The target is a DEAD-box helicase OB fold domain-containing protein from Bdelloidea.

Target sequence: MVDRLAKRIEGPVVVNGHKANNAYQTLLLEEPVFIHPSSVLVNDLPTFICYQELHETTRIFIKDICGIQMDWIVQLNPHLCSFGPIEDEPCPRYDEIQDKMVCHRKATIGQRVSWSLGPSIETVFPLDTIDRFRWFGKYFLDGIICPRLLQFHPALLCSSNAMVKSWASLMERTQKFLNALVAKQIDNRTQLIEIWSAEPQYLLDIYCTWLPESLHTQVRSVWPPIPK

Starting minibinder sequence: SKKFFNKMIIAFLKMFAKAQKAKDNDPKKKKKLIKKFRRAIKKLIKKYKGKDPEIVQVLKSALKIIKKMEKKVKRKS

Computed backbone of the complex, before any changes:
């Protein structure tokens, strides 16, 4: 695991009666560590660093360092992070790069230390919530998941936002769509493509209930709407 | 292996730190460097697609980071 991380200690640390401004807290050690004064970073001390070496002399120095942004660690190695509850703003979205539903949560790093990352960070949607299917369904209806469906978005009989309303289960067309996604556990584009190889008609009849009957032939002609 | 993934993550952290540090002295050079890294990451994703999903996931995370850096450079220019 990449855990050779350090955060700058705010304010001076007293060493042998003198104040030092190059002190860092690590994930691994209780005592502070220091950037060597000869380092090229001495005039631009990063808040967070990754280091490769420790050298103990009169104090513990860190070497082979680079300044980092902690949101890089959240994306590259989320196992080091603890996440808070899902935030309402910014709202969840579909991440085309990762092919995953994502949301915003506050993150902390470390067990002994607890480095808060400040503002909420975008993270993969928790797998233990039904809400990821609601948001996926919304973005499917918007034509974001399958761009061939974008042409039908203006003709939707009901707003796609109905999928994410607290009363969504009270509407038959939203309930049927949600149930179909949950039954197959579909919350990404790759899963849709796999399902359509075995069940080419998956979601077709349900999607048609969101559109005027006059468009149903056009919808069938592009089904399954596999993204290119 | 865990050792391979750790080396890959450290390499990306150094890459991103280099791109960020190149920032203020020459915005055109920074933009070129970020674009070079983005292209390299995309080639690696194509290479490992269908072969190792864990490697591809790390590569996609790295791509997300470099694209975010690219957007920040565009806003300043």

Every structure and binding outcome here is a computed prediction, and nothing has been measured.

Problem: What happens when the binder's lysine 14 is changed to arginine, in helix 1, and lysine 64 to serine, in helix 3?

Solution: The pair is predicted to be neutral, so the starting design remains the parent. Arg14 keeps lysine's salt bridge to target Asp64. Ser64 gives up salt bridges to target Asp95 and Glu122, but escapes the like charge of Arg93 and rests against Ile97 and Gln98. These effects may offset one another.

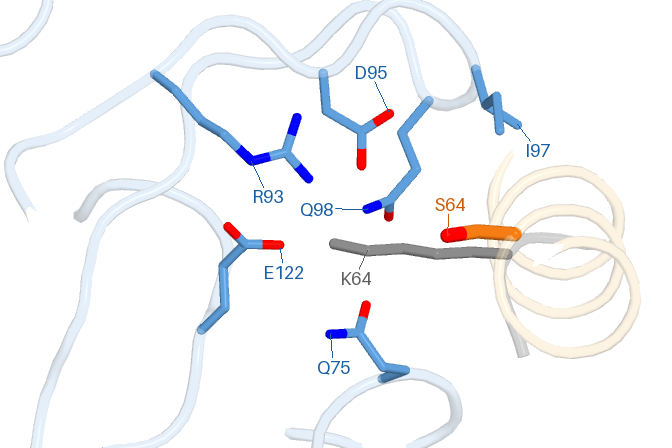
Lysine 64 to serine near target Arg93, Asp95, Ile97, Gln98 and Glu122, with the old side chain gray, the new one orange and target residues blue. Only one of the repeated predictions is pictured each time, with dashes for its possible hydrogen bonds; the text counts only contacts that most of the models share.

Problem: How does the binder fare with alanine 17 to glycine, in helix 1, and lysine 68 to arginine, in helix 3?

Solution: This variant scores far below the parent. Ala17 sits against target Cys66, whereas glycine only grazes that area, and binder Leu13 loses target Cys50. Arg68 preserves the salt bridge to target Asp71. Glycine removes a methyl group and tends to loosen helices, making it a plausible but unproven cause.

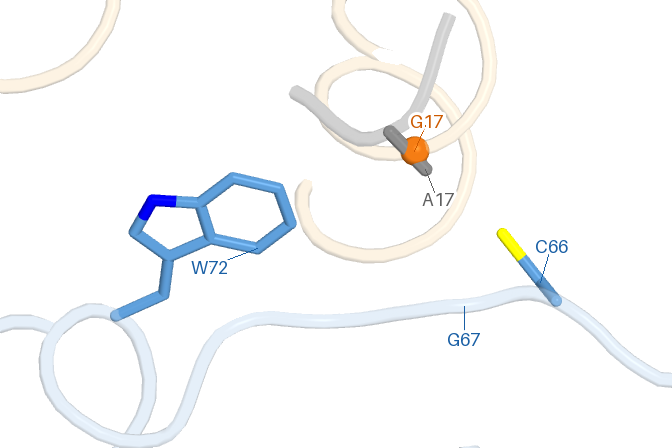
Alanine 17 to glycine, beside target Cys66, Gly67 and Trp72.

Problem: What follows from glutamine 20 to methionine, in helix 1, together with lysine 64 to histidine?

Solution: The mutations are predicted to impair binding severely. Met20 retains target Trp72 but loses Gln69. His64 trades the salt bridges and the Ile97 contact for a hydrogen bond to target Gln98. Since the variant with serine also loses those bridges at no net cost, their absence is an incomplete explanation.

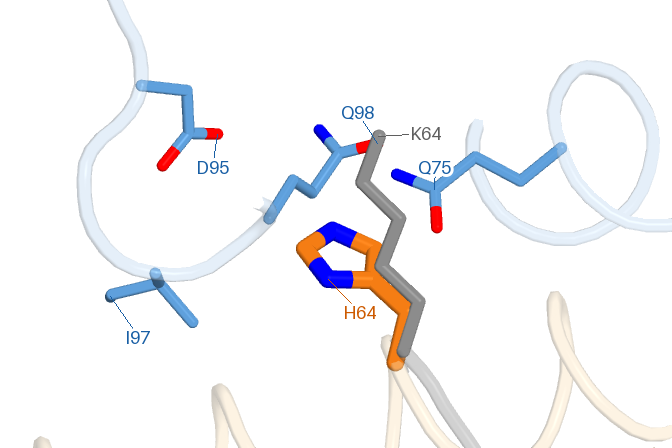
Lysine 64 to histidine near target Asp95, Ile97 and Gln98, with the old binder laid onto the new pose.

Problem: What does lysine 14 to arginine do alongside phenylalanine 16 to tyrosine, also in helix 1?

Solution: The variant ranks far lower, and no reliable binding pose emerges. In the parent, Lys14 pairs with target Asp64 and Phe16 lies against target Trp72. Arg14 appears tolerated in the first variant, so suspicion falls on tyrosine, whose hydroxyl may be hard to accommodate in a nonpolar contact.

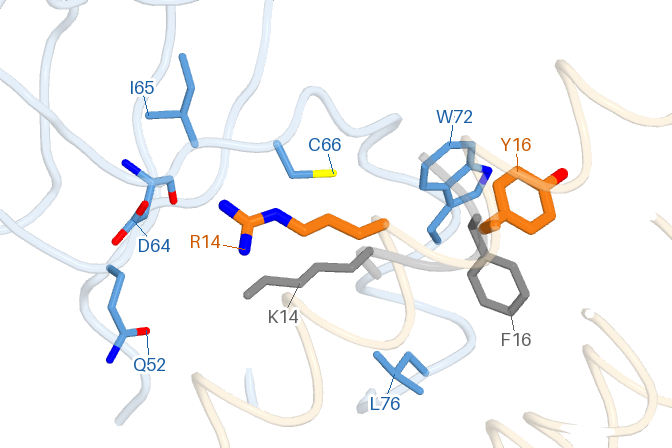
Lysine 14 to arginine and phenylalanine 16 to tyrosine, with target Asp64, Cys66, Trp72 and Leu76.

Problem: What is the effect of leucine 13 to valine, in helix 1, with isoleucine 65 to leucine, in helix 3?

Solution: The pair is predicted to be strongly deleterious, leaving the binder's placement uncertain. The parent's Leu13 nestles among target Cys50, Ile68, Trp72, Ile73 and Leu76, while Ile65 covers Trp72, Gln75 and Leu76. Both replacements are hydrophobic, so this patch probably selects for shape as well. Valine is shorter than leucine, and leucine branches differently from isoleucine.

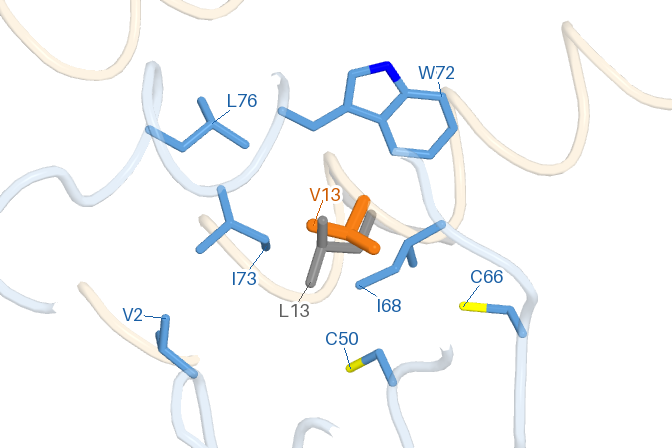
Leucine 13 to valine, among target Cys50, Ile68, Trp72, Ile73 and Leu76.

Problem: How do asparagine 6 to aspartate, in helix 1, and serine 61 to alanine, in helix 3, affect the design?

Solution: Together they are predicted to improve binding, and this variant becomes the parent. Asp6 keeps the hydrogen bond to the backbone of target Met1, though it leaves Val2. Ala61 gives up serine's hydrogen bond to the backbone of target Gln75, and now touches Leu76 as well as Gln75. A small, helix-favoring methyl group may suit this nonpolar edge, but either mutation could supply the gain.

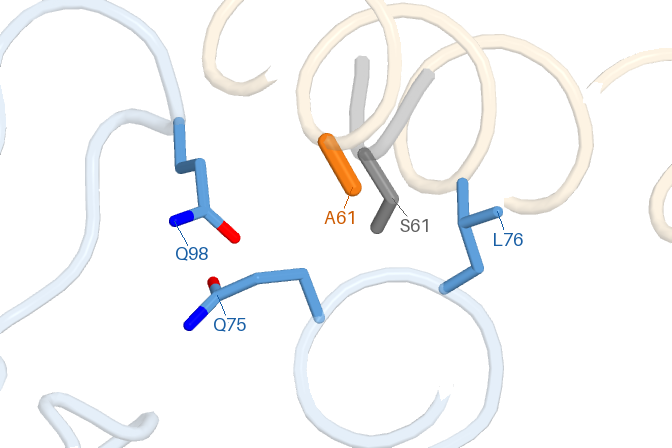
Serine 61 to alanine, beside target Gln75, Leu76 and Gln98.

Problem: What comes of isoleucine 9 to glutamate and alanine 17 to serine, both in helix 1?

Solution: The variant scores far below the new parent and has no dependable pose. The parent's Ile9 contacts target Met1, Leu76 and Asn77, and Ala17 meets Cys66. Both mutations put polar groups into largely nonpolar contacts, and shielding glutamate's charge from water is likely to be especially costly.

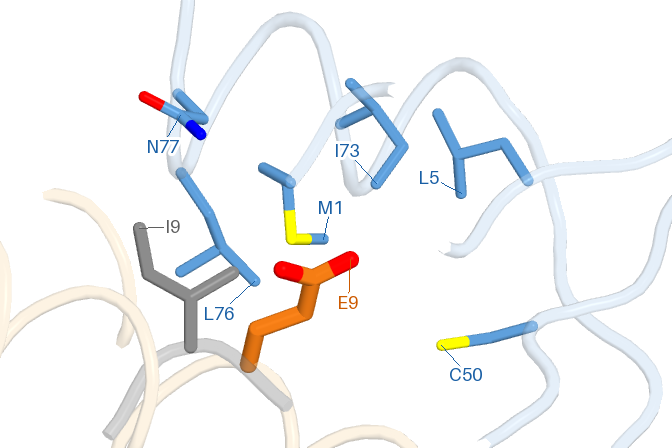
Isoleucine 9 to glutamate near target Met1, Leu76 and Asn77, with the variant laid onto the parent's pose.

Problem: Where does the design stand with phenylalanine 16 to leucine and isoleucine 65 to threonine?

Solution: It ranks much lower than the parent. Both new side chains still reach target Trp72, but Thr65 loses Gln75 and Leu76, and binder Ala61 also parts from Leu76. Leucine lacks a flat ring, and threonine is smaller and more polar than isoleucine, so the pair probably covers this target helix less well.

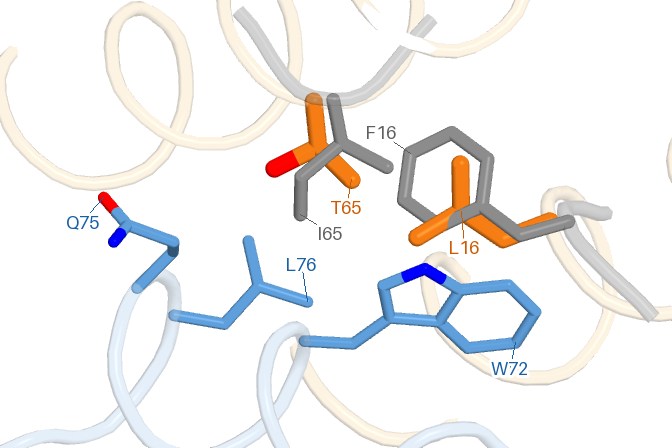
Isoleucine 65 to threonine and phenylalanine 16 to leucine, with target Trp72, Gln75 and Leu76.

Problem: What happens when lysine 14 to arginine accompanies lysine 67 to valine, in helix 3?

Solution: This combination is predicted to be beneficial, and both mutations are carried forward in a new parent. Arg14 maintains the salt bridge to target Asp64, while losing a contact with Gln52. Lys67 only brushes target Ile97, whereas Val67 settles against it. A nonpolar partner for that loop residue may explain the gain, although valine is not tested alone.

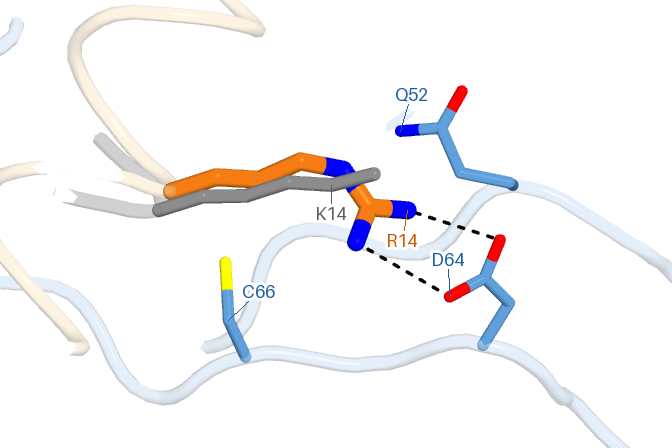
Lysine 14 to arginine, near target Gln52, Asp64 and Cys66.

Problem: How does helix 1 respond to isoleucine 10 to leucine and glutamine 20 to alanine?

Solution: The variant scores about level with the parent, which is retained. Leu10 stays against target Arg4 and exchanges Cys50 for Met1. Ala20 keeps target Trp72 and lets go of Gln69. Both positions seem to allow some variation. The Gln69 contact looks dispensable, so it is unlikely to explain the earlier drop with methionine at position 20.

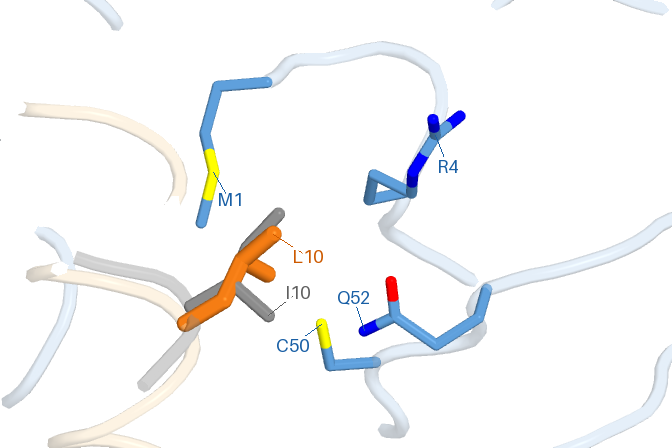
Isoleucine 10 to leucine, with target Met1, Arg4, Cys50 and Gln52.

Problem: What results from leucine 13 to valine combined with lysine 68 to glutamine?

Solution: These mutations are predicted to impair binding greatly, and the modelled placement is unreliable. Glutamine lacks the charge that pairs Lys68 with target Asp71, and valine probably underfills the hydrophobic site around target Ile68 and Ile73. Both variants containing Val13 fall sharply, which suggests a need for leucine's reach, though each carries another mutation.

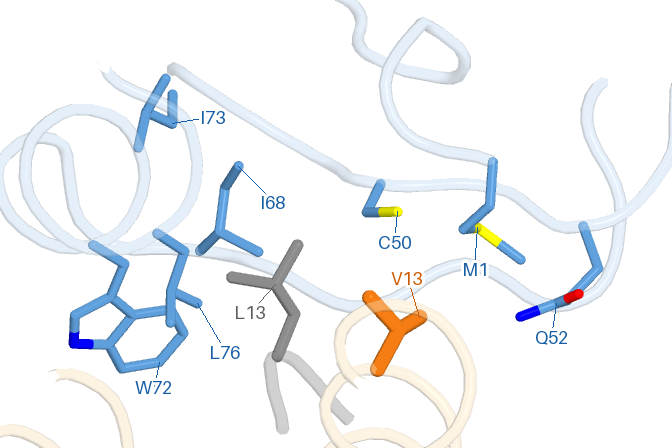
Leucine 13 to valine, surrounded by target Met1, Cys50, Ile68, Trp72, Ile73 and Leu76.

Problem: What do lysine 60 to glutamine and leucine 63 to asparagine do in helix 3?

Solution: The variant ranks lower than the parent. Gln60 keeps target Gln98 but loses Ile97, and Asn63 still meets Ile97, now with a polar side chain. Binder Lys64 also loses Ile97 and its hydrogen bond to Gln98. The target's Ile97 seems to prefer hydrocarbon neighbors, including the long stem of lysine.

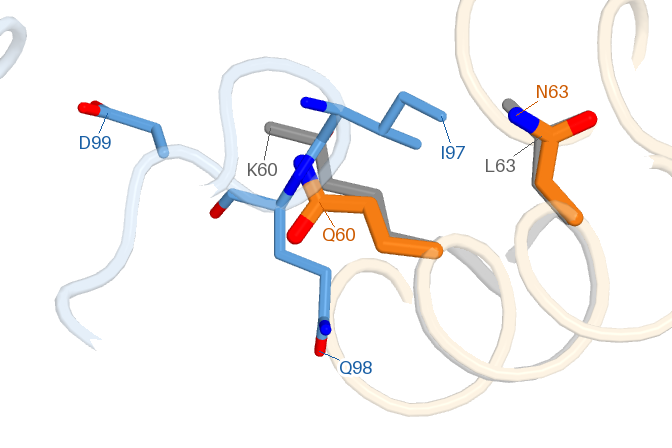
Lysine 60 to glutamine and leucine 63 to asparagine, beside target Ile97, Gln98 and Asp99.

Problem: How does phenylalanine 12 to tyrosine, in helix 1, fare with lysine 68 to methionine?

Solution: A strongly deleterious effect is predicted, with no trustworthy pose. The parent's Phe12 makes only glancing contact with target Leu76, so its contacts explain little. Methionine resembles lysine in length but cannot form the salt bridge to target Asp71. As with glutamine at position 68, the missing charge is a possible cause.

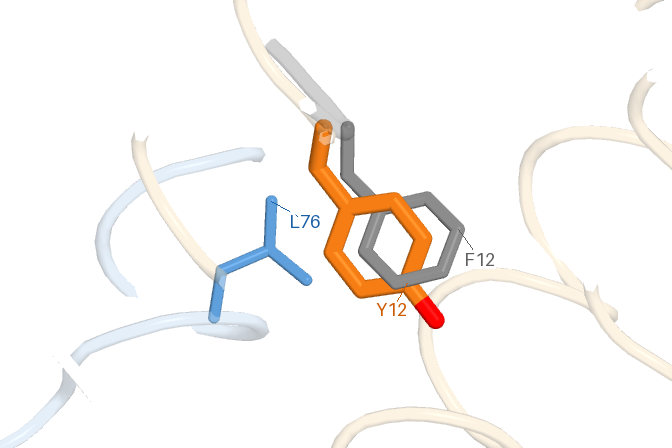
Phenylalanine 12 to tyrosine, near target Leu76.

Problem: What is the outcome of alanine 61 to histidine with lysine 68 to arginine?

Solution: The pair scores well below the parent. His61 keeps target Gln75 and gains a hydrogen bond to Gln98, but loses Leu76. Arg68 hardly reaches target Asp71, and binder Leu63 comes away from Ile97. The bulky ring may unseat helix 3. Both variants with Arg68 rank far lower, however, so arginine may contribute too.

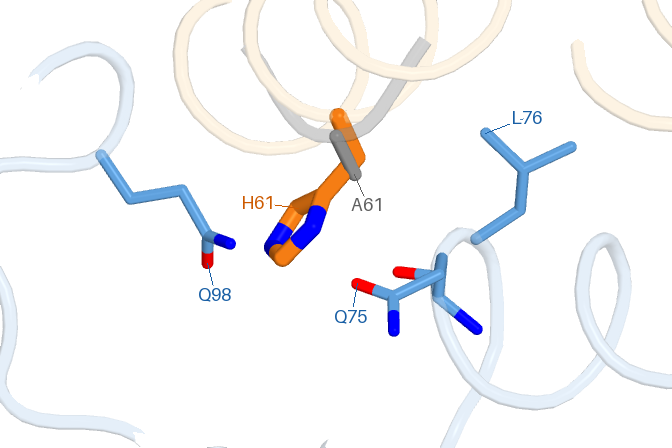
Alanine 61 to histidine, with target Gln75, Leu76 and Gln98.

Problem: What follows from phenylalanine 16 to glutamine and alanine 17 to leucine?

Solution: The design ranks far lower, and the binder shifts on the target. Gln16 keeps target Trp72, adds Cys66 and hydrogen-bonds to the backbone of Gly67, while Leu17 spreads from Cys66 onto Asp64 and Ile65. Binder Asp6 exchanges its hydrogen bond to target Met1 for one to Asn77. Leucine may be too large for alanine's place, and the new contacts apparently cannot compensate for the shift or the missing aromatic ring.

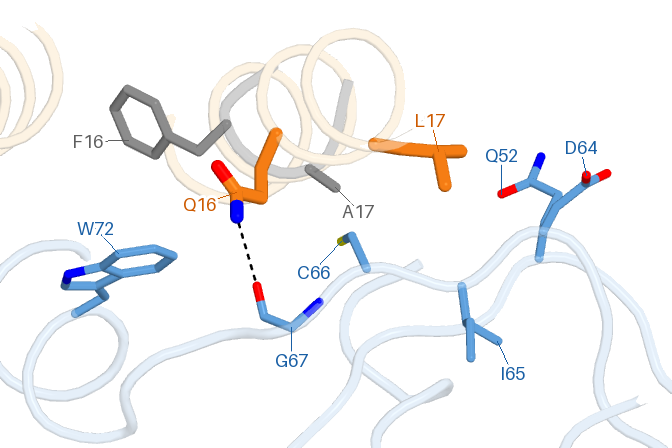
Alanine 17 to leucine and phenylalanine 16 to glutamine near target Asp64, Ile65, Cys66, Gly67 and Trp72, with the old binder laid onto the new pose.

Problem: How do isoleucine 9 to methionine and phenylalanine 12 to isoleucine affect the binder?

Solution: They are predicted to impair binding substantially. Met9 keeps target Leu76 and Asn77 but swaps Met1 for Val2, and Ile12 meets Leu76 more fully than phenylalanine does. Elsewhere, binder Ile10 moves from target Cys50 to Gln52, and the salt bridge from Lys68 to target Asp71 disappears. The local contacts do not explain so large a drop, though those remote changes may contribute.

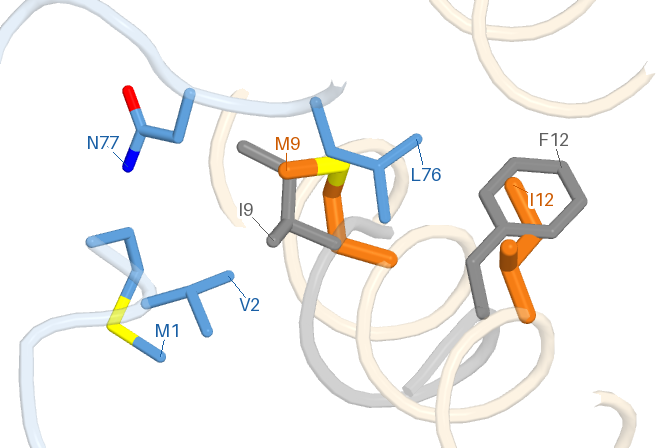
Isoleucine 9 to methionine and phenylalanine 12 to isoleucine, with target Met1, Val2, Leu76 and Asn77.

Problem: What happens with leucine 13 to lysine and arginine 14 to glutamate?

Solution: The variant scores far below the parent, and its position on the target cannot be trusted. Lysine brings a charge to the hydrophobic site that Leu13 fills. Glutamate puts a negative charge where Arg14 pairs with the negative target Asp64. Either mismatch could account for the result.

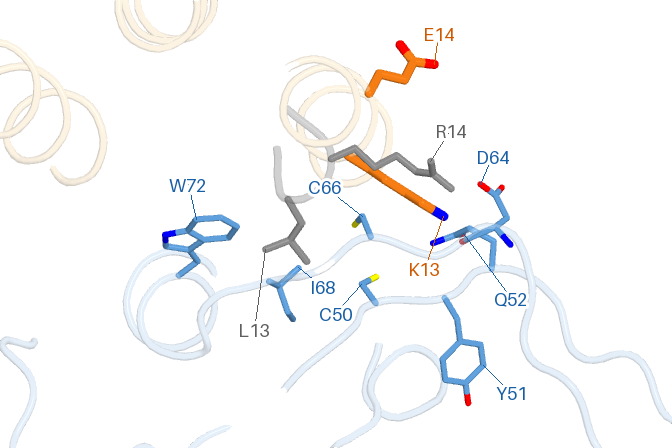
Leucine 13 to lysine and arginine 14 to glutamate near target Cys50, Asp64, Ile68 and Trp72, with the variant laid onto the parent's pose.

Problem: What is the effect of aspartate 6 to leucine with lysine 64 to methionine?

Solution: The pair is predicted to be highly deleterious. Leu6 touches target Val2 but loses the hydrogen bond to the Met1 backbone, and binder Ile9 and Leu13 lose Met1 too. Met64 retains only target Gln98, giving up the hydrogen bond to it, the Ile97 contact and the salt bridges to Asp95 and Glu122. Given the neutral variant with Ser64, release of Met1 or Ile97 may matter more than the lost charge.

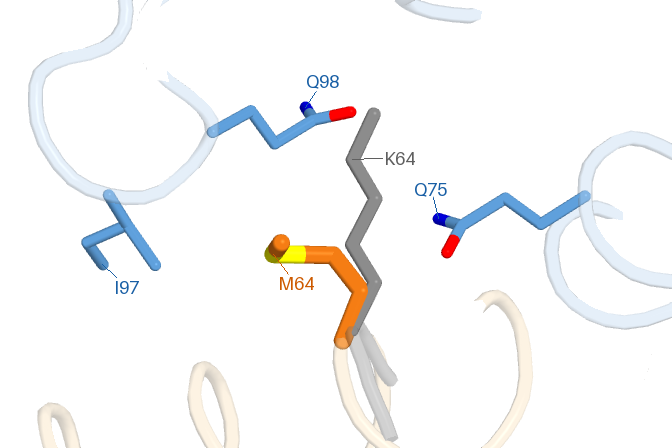
Lysine 64 to methionine near target Gln75, Ile97 and Gln98, with the old binder laid onto the new pose.

The best design overall carries asparagine 6 to aspartate, lysine 14 to arginine, serine 61 to alanine and lysine 67 to valine. It ranks higher than the starting design, and its interface is predicted with confidence.

Final sequence: SKKFFDKMIIAFLRMFAKAQKAKDNDPKKKKKLIKKFRRAIKKLIKKYKGKDPEIVQVLKAALKIIVKMEKKVKRKS

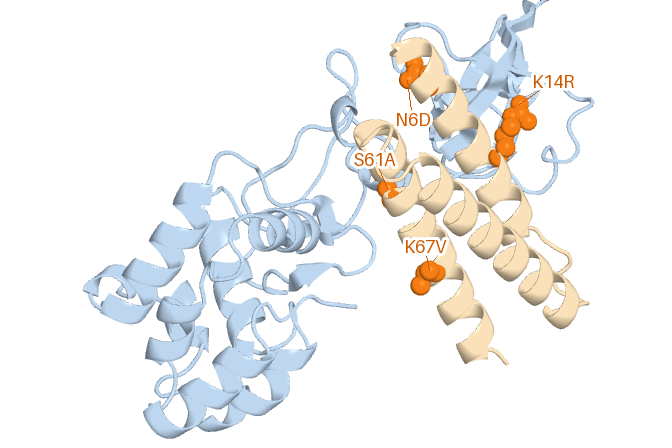
The whole final complex, with the target pale blue, the binder pale orange and side chains that differ from the start as orange spheres.

The predictions favor a binder whose helices 1 and 3 fit closely around target Trp72 and Leu76. Because mutations come in pairs, preferences at individual positions remain inferences. The hydrophobic center appears to want the binder's Ile9, Leu13, Phe16 and Ile65, with small alanines at position 17, against target Cys66, and position 61, against target Gln75 and Leu76.

Around that center, the predictions favor a hydrogen-bonding side chain at binder position 6 for the target's Met1 backbone, a positive charge at 14 for target Asp64, and lysine at 68 for target Asp71. Target Ile97 seems best served by the hydrocarbon of binder Lys60, Leu63 and Val67. Binder positions 10, 20 and 64 show some latitude, accepting leucine, alanine and serine in neutral pairs.

The changes to avoid, by these predictions, are polar or charged groups in the hydrophobic center, extra bulk at binder positions 17 and 61, glycine at 17, and removal or reversal of the charges facing target Asp64 and Asp71. Even swaps between hydrophobic residues in the center deserve caution, since shape appears to matter as much as chemistry.